# Nanobody mutations at the surface of a VRR-NUC domain protein

The target was a bacterial VRR-NUC domain-containing protein, and the binder was a 114-residue nanobody.

Target sequence: MLEKDIEQYLVKRCKALGWLCPKFTSPGRRSVPDRIVIMPDARIAFVELKRGTIKASKAQAYEHDKLRKLGHLVFVIGSCQGVDRFIGEMS

Starting nanobody: QVQLQESGGGLVQAGGSLRLSCAASGSDVSNNIMGWYRQAPGKQREFVAISFLGNTIYAGSVKGRFTISRDNAKNTVYLQMNSLEPEDTAVYYCNVNKGGRNYWGQGTQVTVSA

Folding the sequences together gives this model.
């Protein structure tokens, strides 16, 4: 299963719940998470999508750590099952 | 701790414009997620827009009509609301996410008459 297939599944599941799941970018910063998930009551989580055998790069891990130190949730999701677990945890 | 004070709400006719301001005090919020949410009577508070690390994100219902911006020197976030519709009538809340906690202002009323 390709990374884009897992990403499309995440977007579809979020849409069904009324959650926003736009792509995330940051001018002047590289390796930020792929998506920001916006849920009711201003709940926010960042999601990095990787195939299950591929780990976050060193640069990605550095950016994830910075976000976590600011108090933000950051998930690395490698499968559609991982998407379902994320949904269950956030619900 | 962060305190937020919204201003700029009021009564406006459909098609009109308003600019909301939200001044943050107690802490610098330049590196924090700041945004606007709104709540109409009898409805849940809904997402309008956020600004974070140079990125802006809008709810589909306001995209193209509303613009969020920041002035970090004034520790302030703005919402420019154009082409207002009666369905935009709500209390608008400023929000900052700092340290994993959400801080809210008391809200400013926006009323759009037909």

The site on the target combined strand residues (Ile36, Ile38, Ile44, Phe46), two helical leucines (Leu67, Leu70) and loop residues including Leu20, Pro22 to Pro27, Ala42, Gly71 and His72. The nanobody met it with its three CDR loops and part of its framework. Numbering runs sequentially along each chain and follows no antibody scheme.

All structures and effects described here came from computational prediction, and none was confirmed by experiment. Each step mutated the running best, initially the starting nanobody, and was compared with it.

## 1. Ile33Lys + Gly100Phe

Ile33Lys + Gly100Phe made predicted binding much weaker. In CDR1, Ile33 had rested against the target's Ile44, Phe46 and His72, while Gly100 in CDR3 had only grazed target Leu70 and Gly71. The variant could not be placed reliably on the target. Burying a charge in a greasy patch may have been costly, as may adding a ring in place of glycine, but the two effects could not be separated.

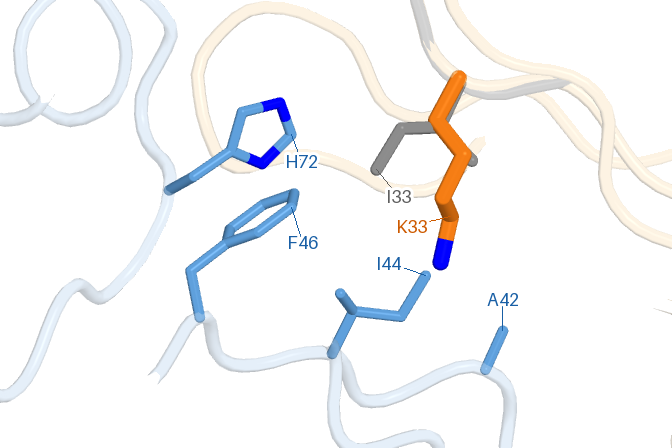
Ile33Lys laid onto the earlier pose near target Ile44, Phe46 and His72, with the old side chain gray, the new one orange and target residues blue. In every panel, a dashed line is a polar contact in that particular model; the description keeps to bonds found in a majority of the models.

## 2. Leu53Glu + Asn95Ile

With Leu53Glu + Asn95Ile, predicted binding was far weaker. Leu53 in CDR2 had made a backbone hydrogen bond to target Ser26, and Asn95 in CDR3 had scarcely reached target Ala42. The variant had no dependable pose, so the contacts could not show which mutation did the damage.

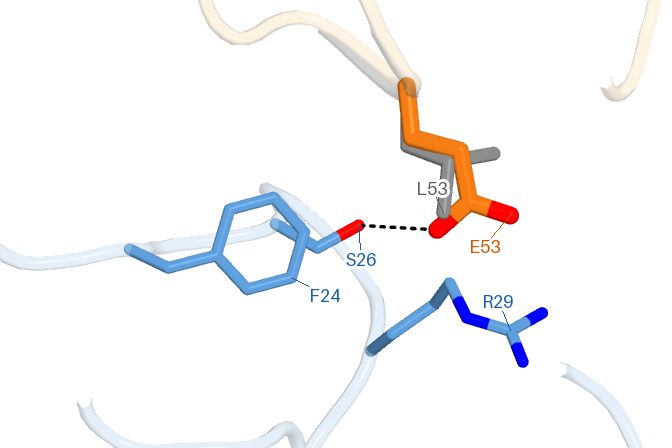
Leu53Glu beside target Phe24, Ser26 and Arg29.

## 3. Leu53Val

Leu53Val alone weakened predicted binding sharply, and the modelled arrangement became uncertain. Valine has the backbone groups needed for the bond to target Ser26, so that bond did not explain the loss. Its shorter side chain, branched close to the backbone, may have fitted poorly or altered the loop's shape.

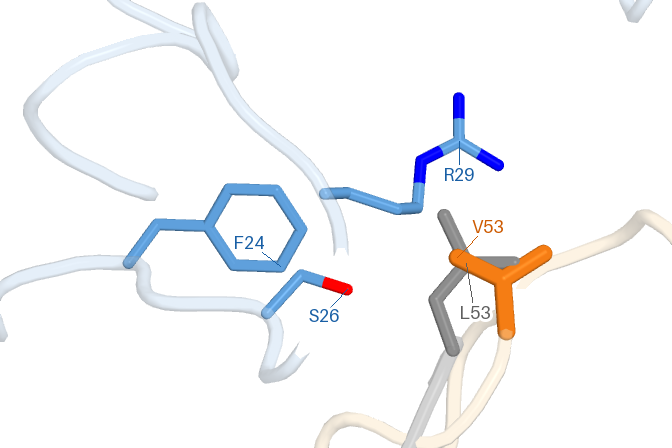
Leu53Val with target Phe24, Ser26 and Arg29.

## 4. Phe52Met + Gly99Asp

Predicted binding was weaker after Phe52Met + Gly99Asp. Phe52 in CDR2 had nestled among the target's Phe24, Phe46 and Leu67, whereas methionine reached only Phe46. In CDR3, Asp99 kept the glycine's backbone-to-backbone hydrogen bond with target Leu70. The visible loss was therefore at position 52, where a flexible chain seemed a poor substitute for a broad ring, though the aspartate may also have contributed.

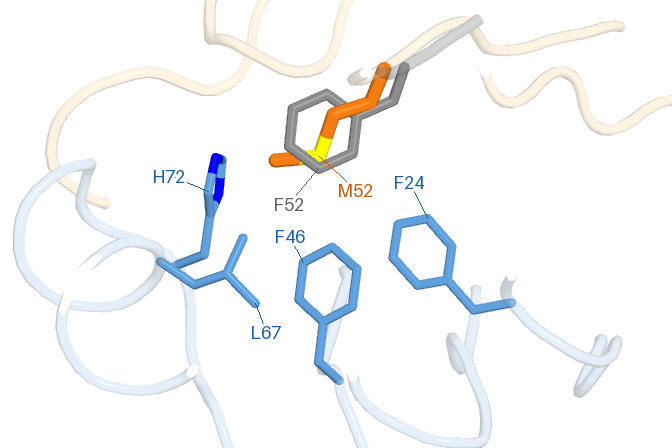
Phe52Met among target Phe24, Phe46, Leu67 and His72.

## 5. Leu53Gln

Leu53Gln gave weaker predicted binding. Glutamine preserved the backbone bond to target Ser26 and added another hydrogen bond to the same residue. An extra bond need not be a gain, because a polar group must give up water to form it. Together with the valine result, this suggested that leucine's shape and nonpolar character both mattered.

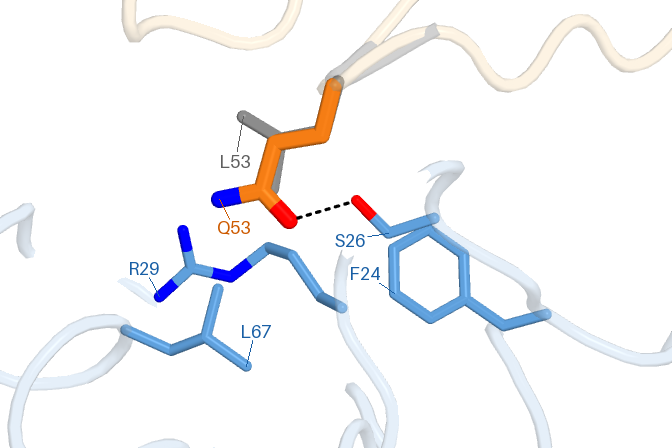
Leu53Gln near target Phe24, Ser26, Arg29 and Leu67.

## 6. Gly99Tyr

Gly99Tyr made predicted binding stronger, and the variant became the running best. Tyrosine retained the backbone hydrogen bond with target Leu70 and also lay against that leucine, which glycine had no side chain to do. Covering this nonpolar surface was a plausible source of the gain.

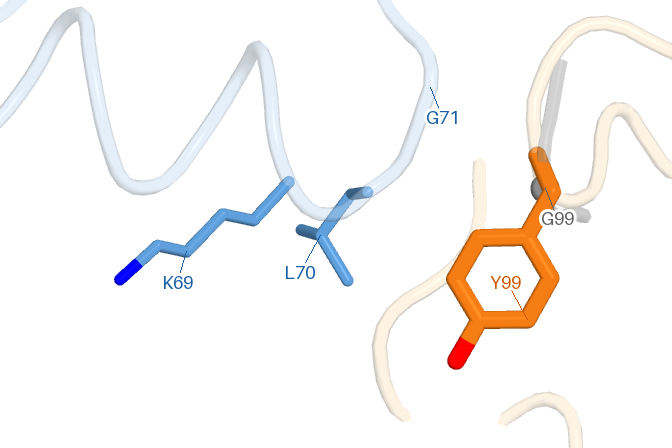
Gly99Tyr alongside target Lys69, Leu70 and Gly71.

## 7. Phe52Glu + Asn102Phe

Phe52Glu + Asn102Phe left predicted binding much weaker. No trustworthy complex emerged. The pair put a charge where Phe52 had met target Phe24, Phe46 and Leu67, and removed the amide of Asn102, a CDR3 residue that had hydrogen-bonded to the backbone of target Asp41 and Ala42. Either change could have been enough.

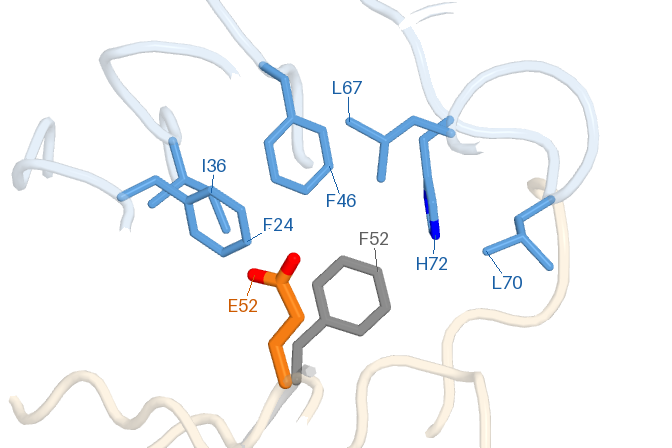
Phe52Glu laid onto the earlier pose among target Phe24, Phe46, Leu67 and His72.

## 8. Gly54Trp + Ile57Trp

Predicted binding became far weaker with Gly54Trp + Ile57Trp, both in CDR2. Gly54 had only brushed target Pro27, while Ile57 had sat against target Pro22 and Ile36. The variant lacked a reliable pose. Two large rings may have crowded the loop, and losing glycine may also have restricted its backbone.

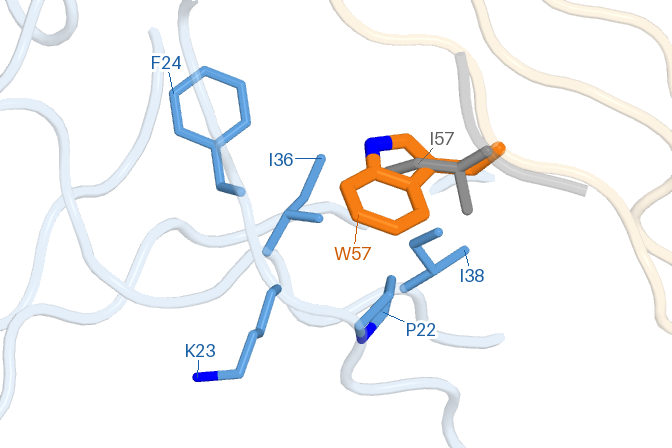
Ile57Trp near target Pro22, Phe24, Ile36 and Ile38.

## 9. Phe52Tyr + Asn97Asp

Phe52Tyr + Asn97Asp greatly weakened predicted binding and left the pose unresolved. Small as they looked, the mutations brought a hydroxyl toward the target's Phe24, Phe46 and Leu67, and a negative charge to a CDR3 position in marginal contact with target Ala42 and His72. Both groups are costly to shield from water, which may explain the result.

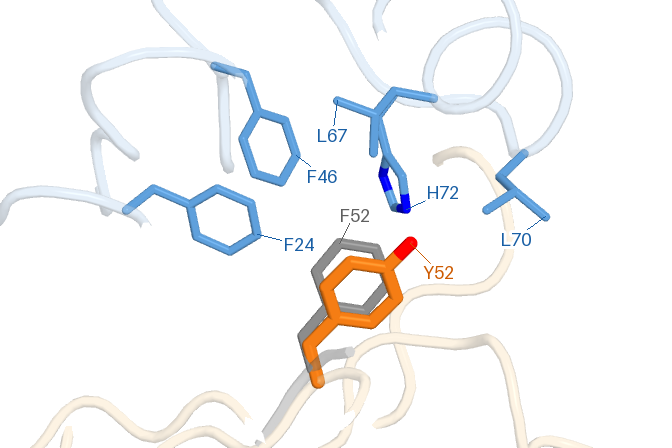
Phe52Tyr laid onto the earlier pose near target Phe24, Phe46, Leu67 and His72.

## 10. Asn31Ile

After Asn31Ile, predicted binding was weaker. This CDR1 position made only glancing contact with target Leu70 before and after, so the more hydrophobic side chain gained no real packing. The contacts did not explain the decline.

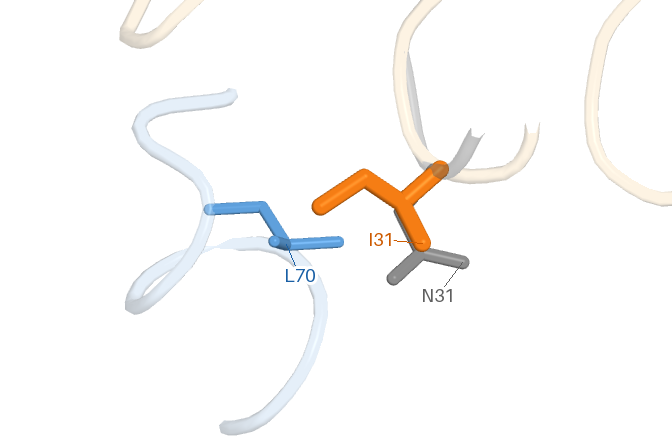
Asn31Ile near target Leu70.

## 11. Tyr99Ser

Tyr99Ser weakened predicted binding. Serine kept the backbone hydrogen bond with target Leu70 but lost the packing against it. Glycine and serine had now both made that bond and fared worse than tyrosine, supporting the inference that the ring supplied the advantage in this design.

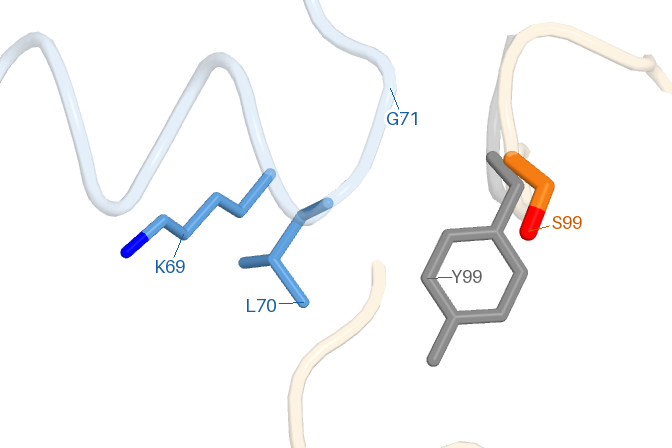
Tyr99Ser beside target Lys69, Leu70 and Gly71.

## 12. Phe52Tyr + Gly100Ser

Much weaker predicted binding followed Phe52Tyr + Gly100Ser. Tyr52 kept the contacts with target Phe24, Phe46 and Leu67, and added packing and a hydrogen bond with target His72. In CDR3, Gly100's backbone-to-backbone bond with target Gly71 gave way to a bond from Ser100 to that backbone, and the nanobody's Tyr99 lost its bond with target Leu70. The loop may have shifted unfavorably. Tyr52 had now appeared in two poor variants, but never by itself.

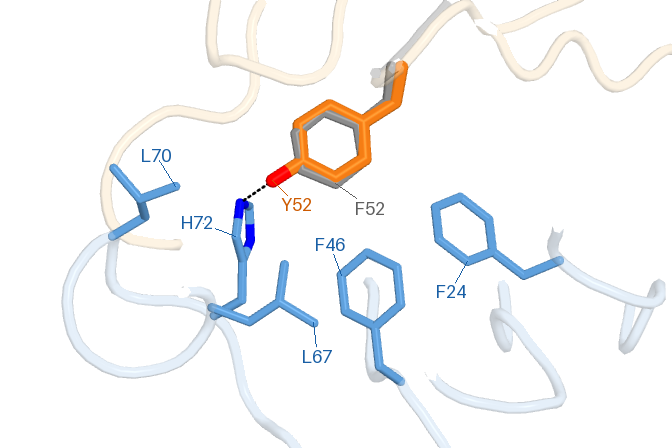
Phe52Tyr among target Phe24, Phe46, Leu67, Leu70 and His72.

## 13. Phe52Leu + Asn55Asp

For Phe52Leu + Asn55Asp, predicted binding was far weaker. Like methionine, leucine touched target Phe46 but lost Phe24 and Leu67. Asp55 in CDR2 reproduced the asparagine's packing with target Phe24 and Thr25 and its bond to the Thr25 backbone. Elsewhere, the nanobody's Tyr99 gained contact with target Gly71 but lost its bond with Leu70. Poorer filling at position 52 seemed a likely cause, although the new charge could not be excluded.

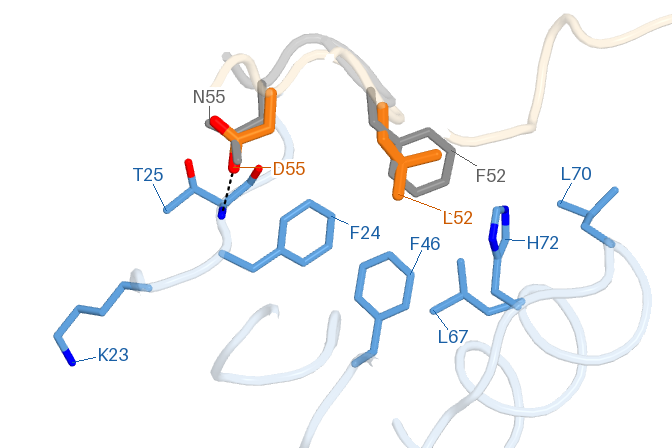
Asn55Asp and Phe52Leu with target Phe24, Thr25, Phe46 and Leu67.

## 14. Asn55Leu + Asn102Leu

Asn55Leu + Asn102Leu produced much weaker predicted binding. Leu55 still touched target Phe24 and reached Ile36, but lost both packing and hydrogen bonding with Thr25. Leu102 stayed against target Ala42 without the bonds to the Asp41 and Ala42 backbone. Nonpolar contact apparently could not replace amides that satisfied the target's exposed backbone, though each position's share was unknown.

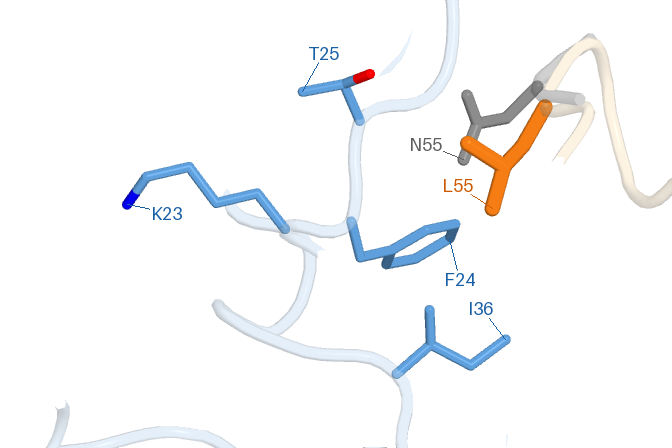
Asn55Leu near target Lys23, Phe24, Thr25 and Ile36.

## 15. Tyr58Asp + Asn97Gln

Predicted binding was stronger with Tyr58Asp + Asn97Gln, and both mutations joined Tyr99 in the running best. Position 58 in CDR2 had no consistent target contact in either form. Gln97, one methylene longer than the asparagine that had hardly touched the target, bonded to the backbone of target Ala42 and leaned on Ile44. The nanobody's Ile57 also gained contact with target Ile38.

There were losses too: Tyr99 gave up its bond and packing with target Leu70, and Asn102 its bond to target Asp41. Glutamine's reach offered the most direct explanation for the net gain, but an indirect effect of Asp58 remained possible.

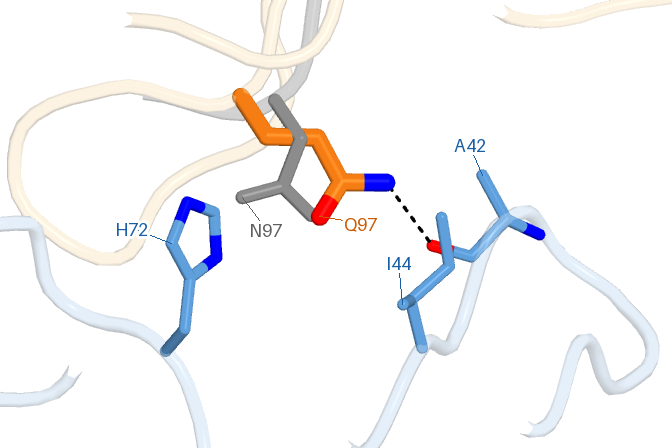
Asn97Gln with target Ala42, Ile44 and His72.

## 16. Gln97Tyr

Gln97Tyr made predicted binding far weaker. Tyrosine abandoned target Ala42 and Ile44, instead bonding to the Gly71 backbone and lying against Gly71 and His72. The nanobody's Asn102 picked up a bond and packing with target Ala42, while Ile57 lost target Ile38. The new contacts did not compensate, suggesting that a slender amide directed at Ala42 suited this position better than a bulky ring.

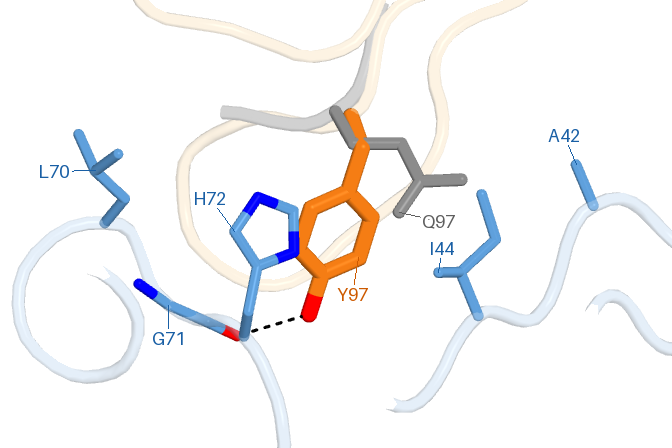
Gln97Tyr near target Ala42, Ile44, Gly71 and His72.

## 17. Ile33Tyr + Tyr99Trp

With Ile33Tyr + Tyr99Trp, predicted binding weakened greatly, and no credible pose was found. Ile33 had fitted against target Ile44, Phe46 and His72, where tyrosine may have been too large. Tyr99 by then only skimmed target Leu70, and the effect of enlarging it could not be judged separately.

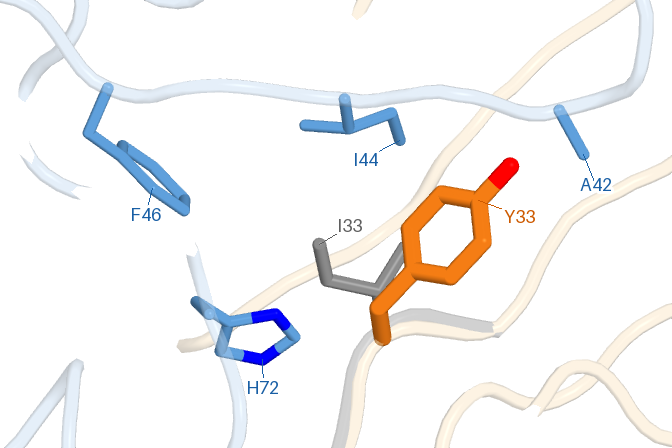
Ile33Tyr laid onto the earlier pose near target Ile44, Phe46 and His72.

## 18. Ile33Leu

Ile33Leu strengthened predicted binding and was carried forward. Leucine kept target Ile44 and His72 but lost Phe46. Meanwhile, the nanobody's Phe52 gained contact with target Leu70 and His72, and Leu53 with target Phe24. Moving the side chain's branch point without changing its size seemed to let CDR2 settle more closely against the target.

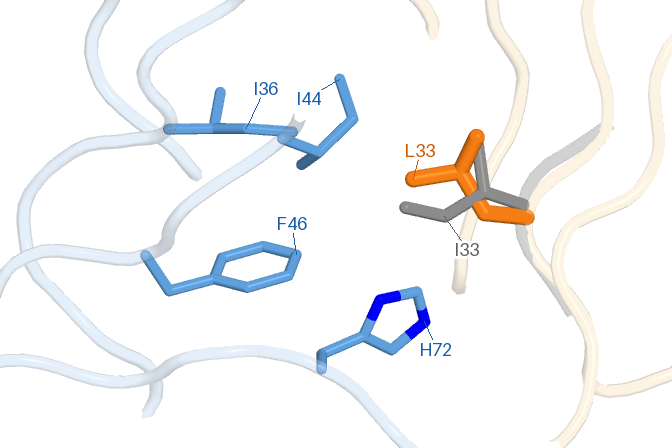
Ile33Leu among target Ile36, Ile44, Phe46 and His72.

## The resulting design

The best design overall carried Ile33Leu + Tyr58Asp + Asn97Gln + Gly99Tyr. Its predicted binding was far stronger than the starting nanobody's, and its interface was modelled with confidence.

Final nanobody: QVQLQESGGGLVQAGGSLRLSCAASGSDVSNNLMGWYRQAPGKQREFVAISFLGNTIDAGSVKGRFTISRDNAKNTVYLQMNSLEPEDTAVYYCNVQKYGRNYWGQGTQVTVSA

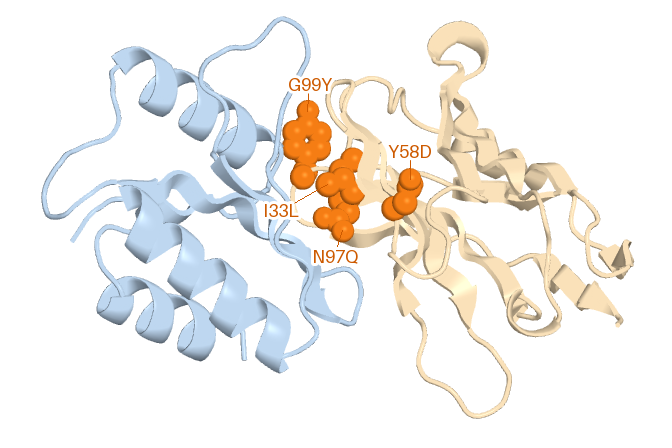
The whole final complex, with the target pale blue, the binder pale orange and side chains that differ from the start as orange spheres.

## What the predictions favored

The predictions favored a closely fitted nonpolar center. The nanobody's Phe52 contacted target Phe24, Phe46, Leu67, Leu70 and His72, and every variant replacing it fared worse, although each carried a second mutation. Leucine was preferred at position 33, against target Ile44 and His72, and at position 53, beside target Phe24 and Ser26. Ile57 covered target Pro22 and Ile36. Framework contacts came from Phe47 on target Leu20 and Ile38, and from Tyr37 and Trp104 on target Ala42, none of them tested by mutation.

Around that center, the predictions favored neutral amides that reached the target's backbone: Asn55 to Thr25, and Gln97 to Ala42. Asn102 was never replaced successfully, although its bonds varied between designs. Tyrosine beat glycine and serine at position 99, but its contact with target Leu70 later faded, and the value of Asp58 was never isolated.

The changes to avoid, on these predictions, were valine or glutamine at position 53, isoleucine at 31 and tyrosine at 97. Paired mutations also cautioned against charges at 33 and 52, aliphatic replacements for Phe52, bulky rings at 33, 54 and 57, and nonpolar replacements for the amides at 55 and 102.